# Shaping a minibinder against a nuclear transport factor 2 family protein

The starting design is an 88-residue minibinder that lays an N-terminal loop and two helices against its target, a nuclear transport factor 2 family protein from Gammaproteobacteria. All structures and binding effects here are computed, not measured in a laboratory.

Target sequence: MTNLDIVKSTYEGKTSEENGKNLKRYITNETQWTEAAGFPYAGTYQGFDEIEKNVFVRLGSEWNGYNFAVEDYVAAGDKVFAYGSYSGTNKATGKFFKARVAHLWILKEGKIISFEQFVDSKTVSDVM

Starting design: QYYYPFFSKNTKEAMIENIKEMAYGVFQAMKRGKLDADEGIQEAYEFFKENYSEKMGEIIKELFEEAKKNNFSVDFEKLFEELVKKYQ

The two are predicted to dock like this:
């Protein structure tokens, strides 16, 4: 599988559960996962358990319909960009947003070594 | 239970399901009194119209006006599905 194929499998599976299983398959204990400054869950997390606890569980519990709609990919060497829009409704406020986002994936030997989120953090934070 | 939020919504059916989930959040906030219903309905109408379609804006507006009429004591999922069908 190409680096592009690996990254696509984390977004384009038949279900959200399938995508998450694919992500877990390619994450290692050394993977560095960065949520952008200004985003509610800003920080750098290492390995799947930290990412799940600090990001995924919170997205599931604090938002209705939180989603990343991917528009396209750009792949070159060890890097894959995926870009598009997030959307969701904050459970606490009932306010909703749509915000531009890009994800940078860096891979080595078929494993994800880093992920970085670039996002319109103000649009997201304003609905909290 | 594991949650993974990244599921690319590239079919009309998947997009409609995501809209339903977002709208449910707004519905709950209005029902609980955390969001003013008249302002919430107008803001939701404009958001879904601008970010999806005029048809979707009308669906959401009608959904929330019917819910408000019934003090938000409605079967949200059933009402949403009925309105999607009505506008097809």
């Amino acid at each position: 599988m190409t680096n592009l194929d690996i990254v696509k499998s984390t977004y384009e599976g038949k279900t959200s559960e399938e995508n998450g299983k694919n992500l877990k398959r390619y994450i290692t204990n050394e993977t560095q996962w960065t949520e952008a400054a200004g985003f509610p869950y800003a920080g750098t997390y290492q390995g799947f358990d930290e990412i799940e606890k600090n990001v995924f569980v919170r997205l599931g519990s604090e938002w209705n319909g939180y989603n990343f709609a991917v528009e396209d990919y750009v792949a070159a060497g060890d890097k894959v960009f995926a870009y598009g829009s997030y959307s969701g409704t904050n459970k606490a406020t009932g306010k909703f947003f749509k915000a531009r986002v890009a994800h940078l994936w860096i891979l080595k030997e078929g494993k994800i070594i880093s992920f970085e989120q670039f996002v319109d953090s103000k649009t997201v934070s304003d609905v909290m | 239970q594991y949650y993974y939020p990244f599921f690319s919504k590239n079919t009309k059916e998947a997009m409609i399901e995501n809209i339903k989930e977002m709208a449910y959040g707004v519905f709950q906030a209005m029902k609980r009194g955390k969001l003013d219903a008249d302002e919430g309905i107008q803001e939701a109408y404009e958001f879904f119209k601008e970010n999806y379609s005029e048809k979707m804006g009308e669906i959401i507006k009608e959904l929330f006006e019917e819910a408000k009429k019934n003090n938000f004591s409605v079967d949200f999922e059933k009402l949403f599905e009925e309105l999607v069908k009505k506008y097809q």

The binder's loop, from Tyr2 to Ser8, runs across target Tyr11, Asn19, Phe56 and Leu59. Its helices cover a second patch, around target Gly65 and the strand carrying Phe96. Each step mutates the running best, initially this design. Mutated residues always belong to the binder.

## 1. Glu21 to Asp, Met22 to Ile

In the first helix, Glu21 rests on target Gly65, and Met22 on target Ser87 and Gly88. The mutant is predicted to bind far worse and is dropped. Both new side chains meet Gly65, but Ile22 lacks methionine's strand packing. Its branched shape may fit poorly, though the shorter acid could also be responsible.

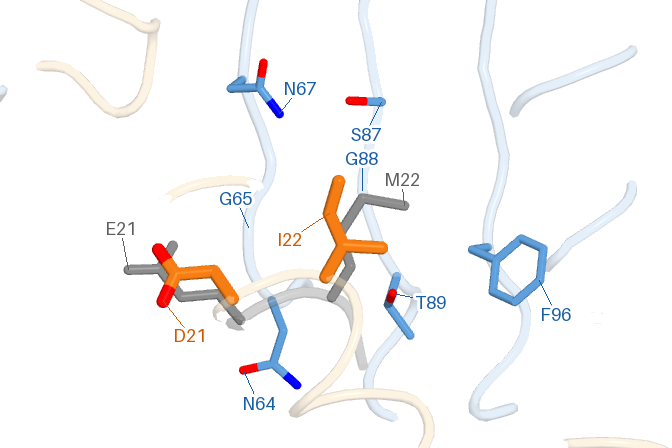
Met22 to Ile and Glu21 to Asp near target Gly65, Ser87 and Gly88, with old side chains gray, new ones orange and target residues blue. Here and below, any dashes link polar atoms that lie close in one sampled model; the discussion ignores those that don't recur across predictions.

## 2. Pro5 to Ile, Phe47 to Met

Loop residue Pro5 touches target Phe56, Leu59 and Tyr66, while Phe47, in the second helix, covers target Phe96 through Lys98. Predicted binding is about the same, so the start stays. Ile5 retains Leu59 and Tyr66, and Met47 retains Phe96, suggesting that other hydrophobic side chains can serve here.

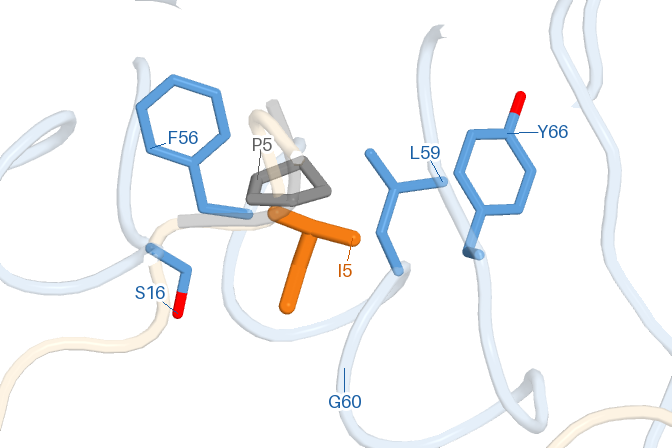
Pro5 to Ile beside target Phe56, Leu59 and Tyr66.

## 3. Tyr2 to Val, Val26 to Tyr

Tyr2 lies against target Gly20, Phe48, Glu52 and Phe56, and first-helix Val26 against target Phe96. The prediction hardly moves, and neither mutation is kept. Val2 only grazes Glu52, whereas Tyr26 adds target Gly94, so a loss and a gain may cancel.

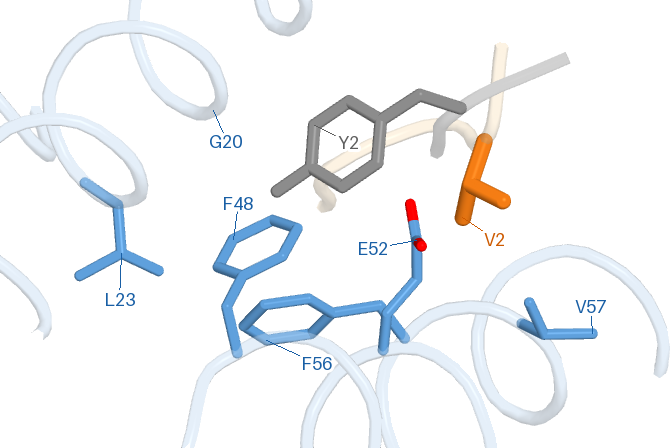
Tyr2 to Val near target Phe48, Glu52 and Phe56.

## 4. Phe7 to Leu, Met22 to Asn, Asn51 to Arg

Phe7 contacts target Thr15 and Ser16, Met22 the target strand at Ser87, and second-helix Asn51 target Lys98. This variant is predicted to bind far worse and is discarded. It cannot be placed reliably on the target, so contacts offer no explanation.

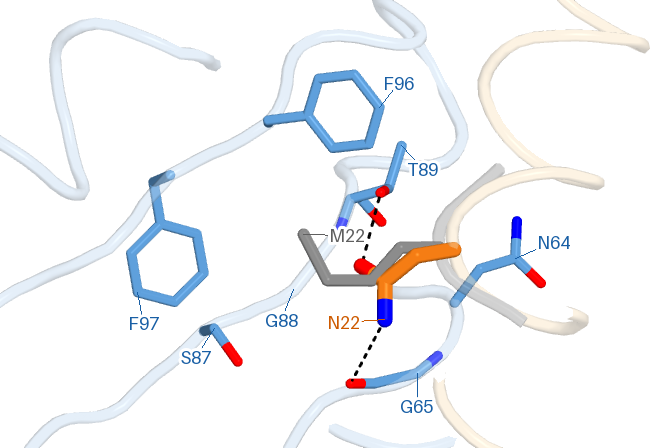
Met22 to Asn with target Ser87, Gly88 and Thr89.

## 5. Phe7 to Gln, Lys9 to His

Phe7 sits on polar target residues Thr15 and Ser16, while nearby Lys9 has no stable partner. The pair is predicted to bind better and becomes the running best. Gln7 hydrogen-bonds to the backbone of target Lys14 and Ser16, and His9 to target Asn67. Glutamine's amide plausibly suits exposed backbone better than a phenyl ring, but either mutation could supply the gain.

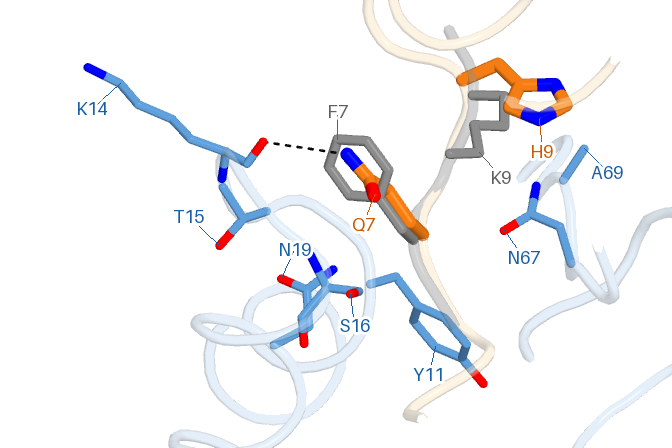
Phe7 to Gln and Lys9 to His near target Lys14, Ser16 and Asn67.

## 6. Ala29 to Gly, Tyr52 to Asp

Both helical positions are peripheral: Ala29 brushes target Thr93 and Gly94, and Tyr52 target Ser87. Better binding is predicted, and both mutations carry forward. Gly29 remains marginal and Asp52 has no lasting contact, so their own contacts do not explain the gain. The effect may be indirect, as binder Asn51 gains a hydrogen bond to target Lys98.

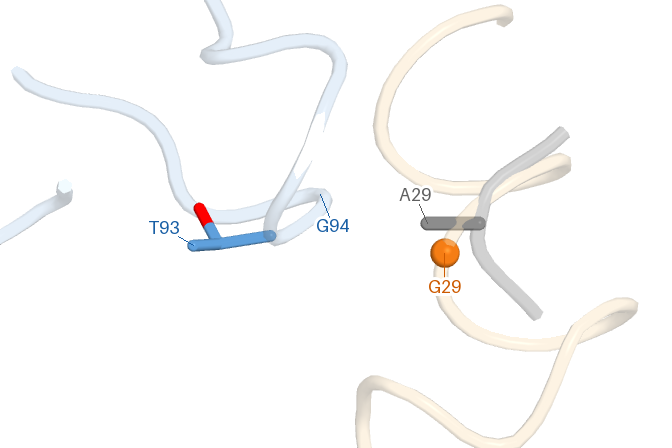
Ala29 to Gly beside target Thr93 and Gly94.

## 7. Tyr2 to Ile, Tyr4 to His

Tyr2 leans on target Phe48 and Phe56. Tyr4 nestles among target Asn19, Gly20, Leu23 and Phe56, hydrogen-bonding to the backbone of target Thr10. Predicted binding is far worse, and the running best stands. Ile2 makes little contact, and His4 loses Thr10 and Leu23. Since shrinking position 2 is tolerated in step 3, histidine's shorter reach is the likelier cause.

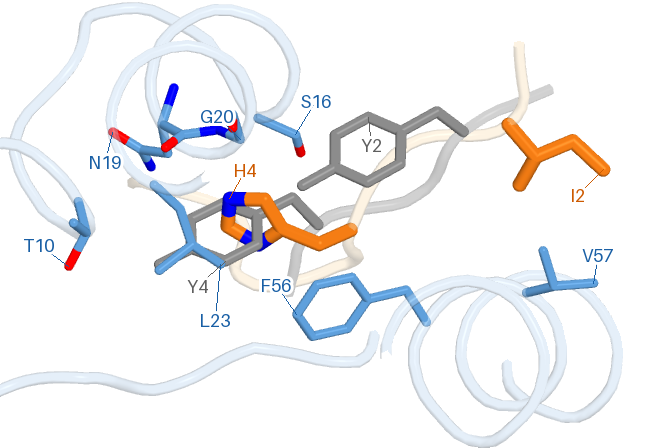
Tyr4 to His and Tyr2 to Ile near target Thr10, Leu23 and Phe56.

## 8. Asn18 to Lys, Glu43 to Ser

First-helix Asn18 meets target Gly65 and Asn67, while second-helix Glu43 skims target Phe96. The result is predicted to bind far worse and is set aside. The binder shifts, with Ser43 bonding to the backbone of target Gly94 and Phe96 and Lys18 finding no steady partner. The new bonds apparently cannot offset the disturbed seating of the first helix.

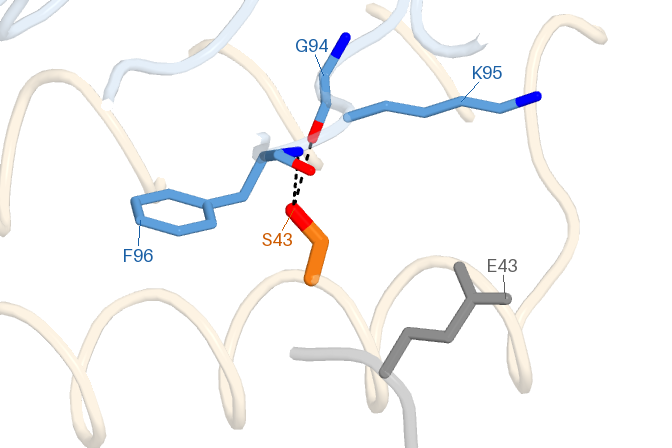
Glu43 to Ser near target Gly94 and Phe96, with the old binder laid onto the new pose.

## 9. Phe6 to Arg, Gln7 to Leu

Phe6 occupies an aromatic pocket that includes target Tyr11, Trp33 and Phe68. Gln7 now touches the target only lightly. The mutations give far worse predicted binding and are rejected. Arg6 contacts only target Asn67, and Leu7 lies along target Glu12 through Lys14. Burying a charge is costly, which probably explains the vacated pocket.

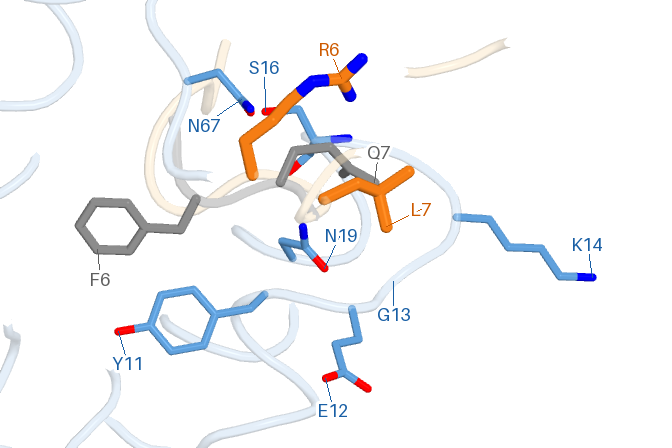
Phe6 to Arg and Gln7 to Leu near target Tyr11, Lys14 and Asn67.

## 10. Glu21 to Lys, Glu43 to Asp, Phe47 to Met

Glu21 grazes target Asn64 and Gly65, Glu43 grazes target Phe96, and Phe47 covers target Phe96 and Lys98. The trio is predicted to bind far worse and goes no further. Lys21 meets Gly65, Asp43 loses contact, and Met47 keeps only Phe96. Met47 is tolerated in step 2, so suspicion falls on replacing the glutamates, though their sparse contacts reveal little.

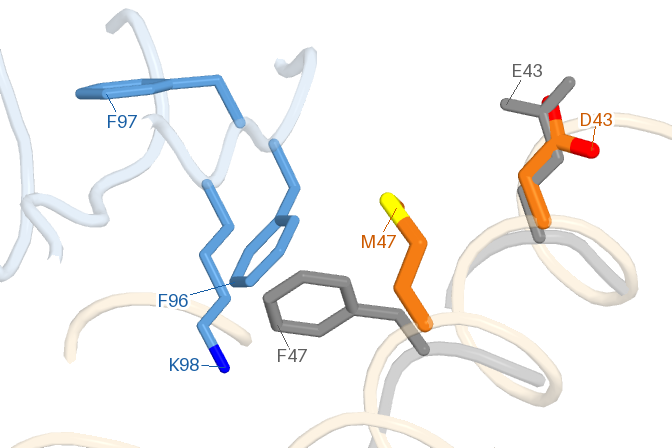
Phe47 to Met and Glu43 to Asp beside target Phe96, Phe97 and Lys98.

## 11. Ser8 to Glu, Asn18 to Asp

Ser8 pairs backbone to backbone with target Tyr11, and Asn18 rests on target Gly65 and Asn67. Far worse binding is predicted, so neither mutation stays. Glu8 keeps the pairing but approaches target Glu12, while Asp18 nearly loses contact. Charge repulsion and lost packing may both contribute.

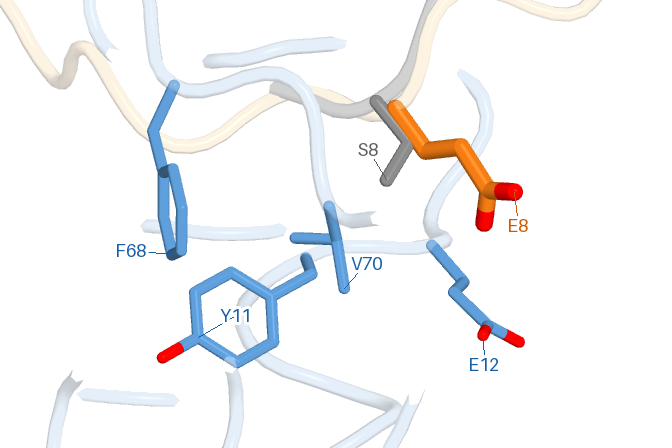
Ser8 to Glu near target Tyr11 and Glu12.

## 12. Asn10 to Leu, Glu21 to Asn

Loop residue Asn10 brushes target Glu12 and Gly13, and Glu21 target Asn64 and Gly65. This design is predicted to bind far worse and is dropped. Both replacements remain marginal, and binder His9 loses its bond to target Asn67. These small changes explain little, but every Glu21 replacement so far accompanies a large setback, hinting that glutamate matters here.

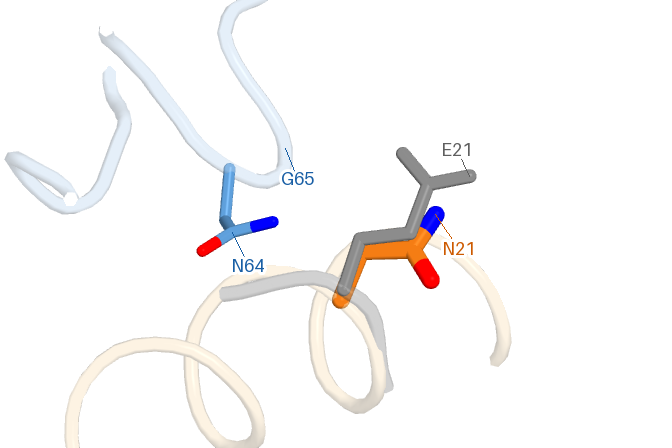
Glu21 to Asn beside target Asn64 and Gly65.

## 13. Tyr4 to Gln, Gln7 to Met, Phe47 to Ser

Tyr4 reaches target Thr10 and Leu23, Gln7 skims the target loop around Lys14, and Phe47 covers target Phe96 and Lys98. The prediction is far worse, leaving the running best unchanged. Met7 meets target Ser16 and Asn67, but Gln4 scarcely engages and Ser47 keeps only Phe96. Removing two aromatic rings probably weakens both patches.

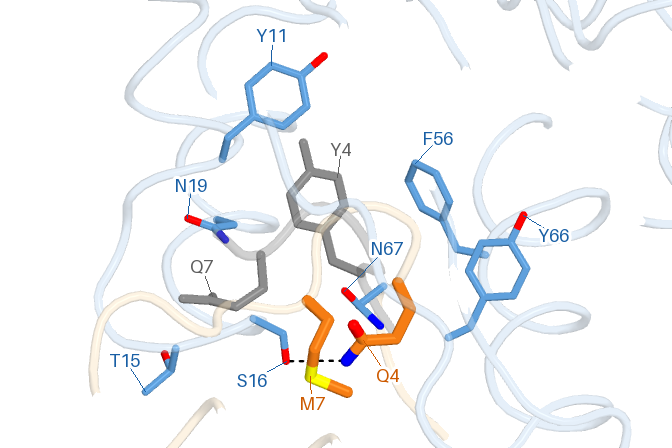
Gln7 to Met and Tyr4 to Gln near target Ser16, Phe56 and Asn67.

## 14. Met22 to Ala, Phe47 to Met

Met22 touches target Gly65, Ser87 and Gly88, and its backbone bonds to target Thr89. Phe47 lies on target Phe96 and Lys98. Predicted binding is essentially unchanged, and the pair is not adopted. Ala22 preserves the backbone bond, and both new residues touch Phe96. Methionine's bulk at position 22 thus seems dispensable, so lost packing alone is unlikely to explain step 1.

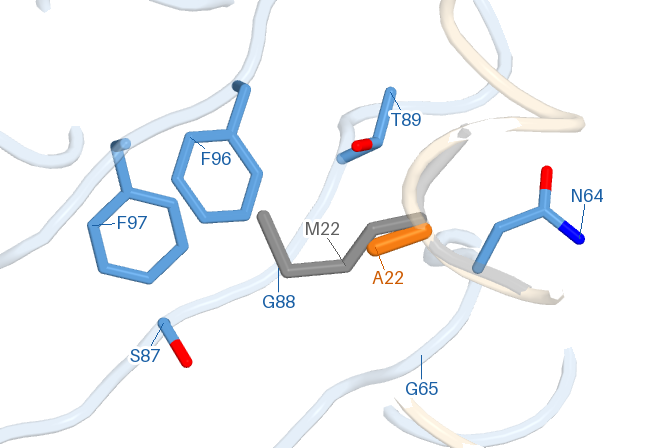
Met22 to Ala near target Ser87, Thr89 and Phe96.

## 15. His9 to Leu, Asp52 to Tyr, Ser73 to Asp

His9 hydrogen-bonds to target Asn67, while Asp52 and loop residue Ser73 lack stable target contacts. The combination is predicted to bind better and becomes the running best. Leu9 lies against target Asn67 and Ala69, the restored Tyr52 grazes target Ser87, and Asp73 stays unengaged. Binder Tyr2 also gains contacts with target Glu17, Lys21 and Lys24. Nonpolar packing on the strand and a resettled loop may help, but no mutation is isolated.

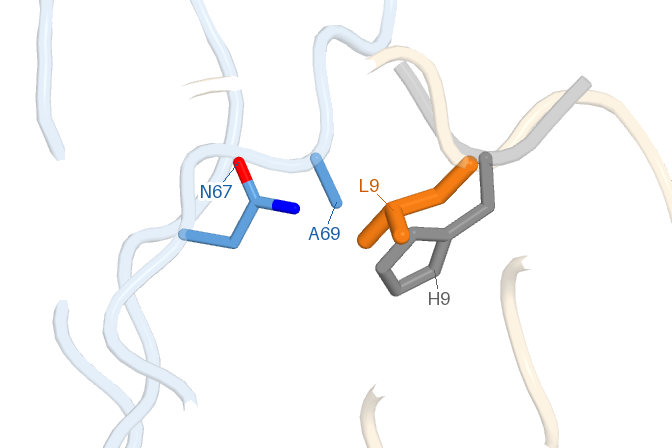
His9 to Leu beside target Asn67 and Ala69.

## 16. Tyr3 to Met, Ser8 to Leu

Tyr3 spans target Phe56, Val57 and Gly60, and Ser8 makes backbone bonds with target Tyr11 and Gly13. The mutant is predicted to bind worse and is not kept. Met3 retains only Gly60, Leu8 loses the Gly13 bond, and binder Tyr2 gives up its recent gains. The loop may need a broad ring at position 3, a small residue at position 8, or both.

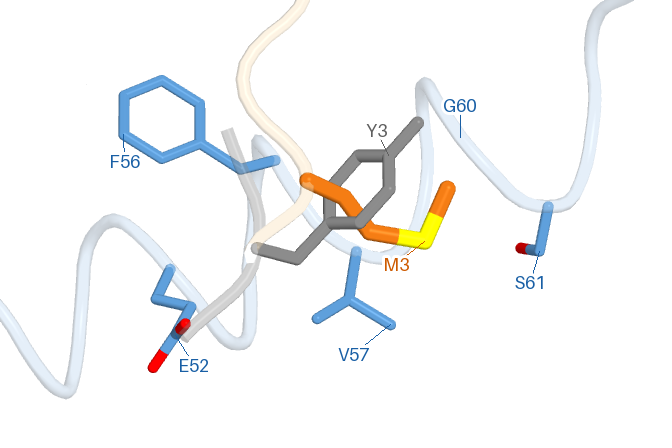
Tyr3 to Met near target Phe56, Val57 and Gly60.

## What this target wants from a binder

The overall best comes from step 15 and is predicted to bind far better than the start, with a confidently modelled interface. It carries Phe7 to Gln, Lys9 to Leu, Ala29 to Gly and Ser73 to Asp.

Final design: QYYYPFQSLNTKEAMIENIKEMAYGVFQGMKRGKLDADEGIQEAYEFFKENYSEKMGEIIKELFEEAKKNNFDVDFEKLFEELVKKYQ

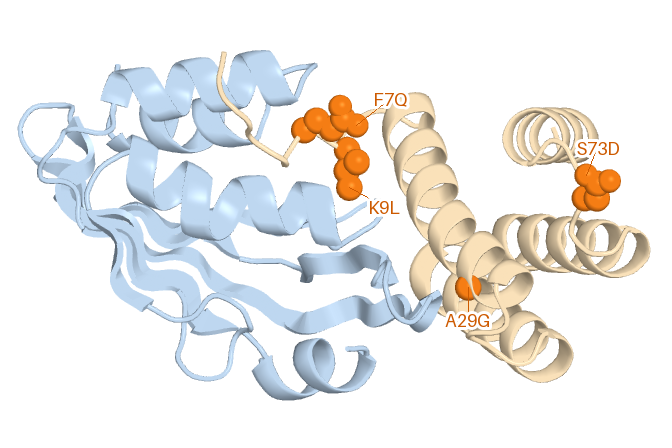
The final complex, with the target pale blue, the binder pale orange and side chains that differ from the start as orange spheres.

Because mutations come in groups, preferences at single positions are inferences. In the binder's loop, the predictions favor aromatic Tyr3, Tyr4 and Phe6, the last ending up against target Tyr66, Phe68 and Tyr86. They also favor polar Gln7, small Ser8 for backbone pairing, and leucine at position 9. In the helices, they favor keeping Asn18 and Glu21 near target Gly65, hydrophobic residues at positions 26 and 47 over target Phe96, and Asn51 beside target Lys98.

Binder positions 2, 5, 22 and 47 tolerate some substitutions. The predictions argue against a charge at position 6 or 18, a shorter polar residue at position 4, an acid beside target Glu12, and replacing Glu21 or Glu43 merely because their contacts look slight.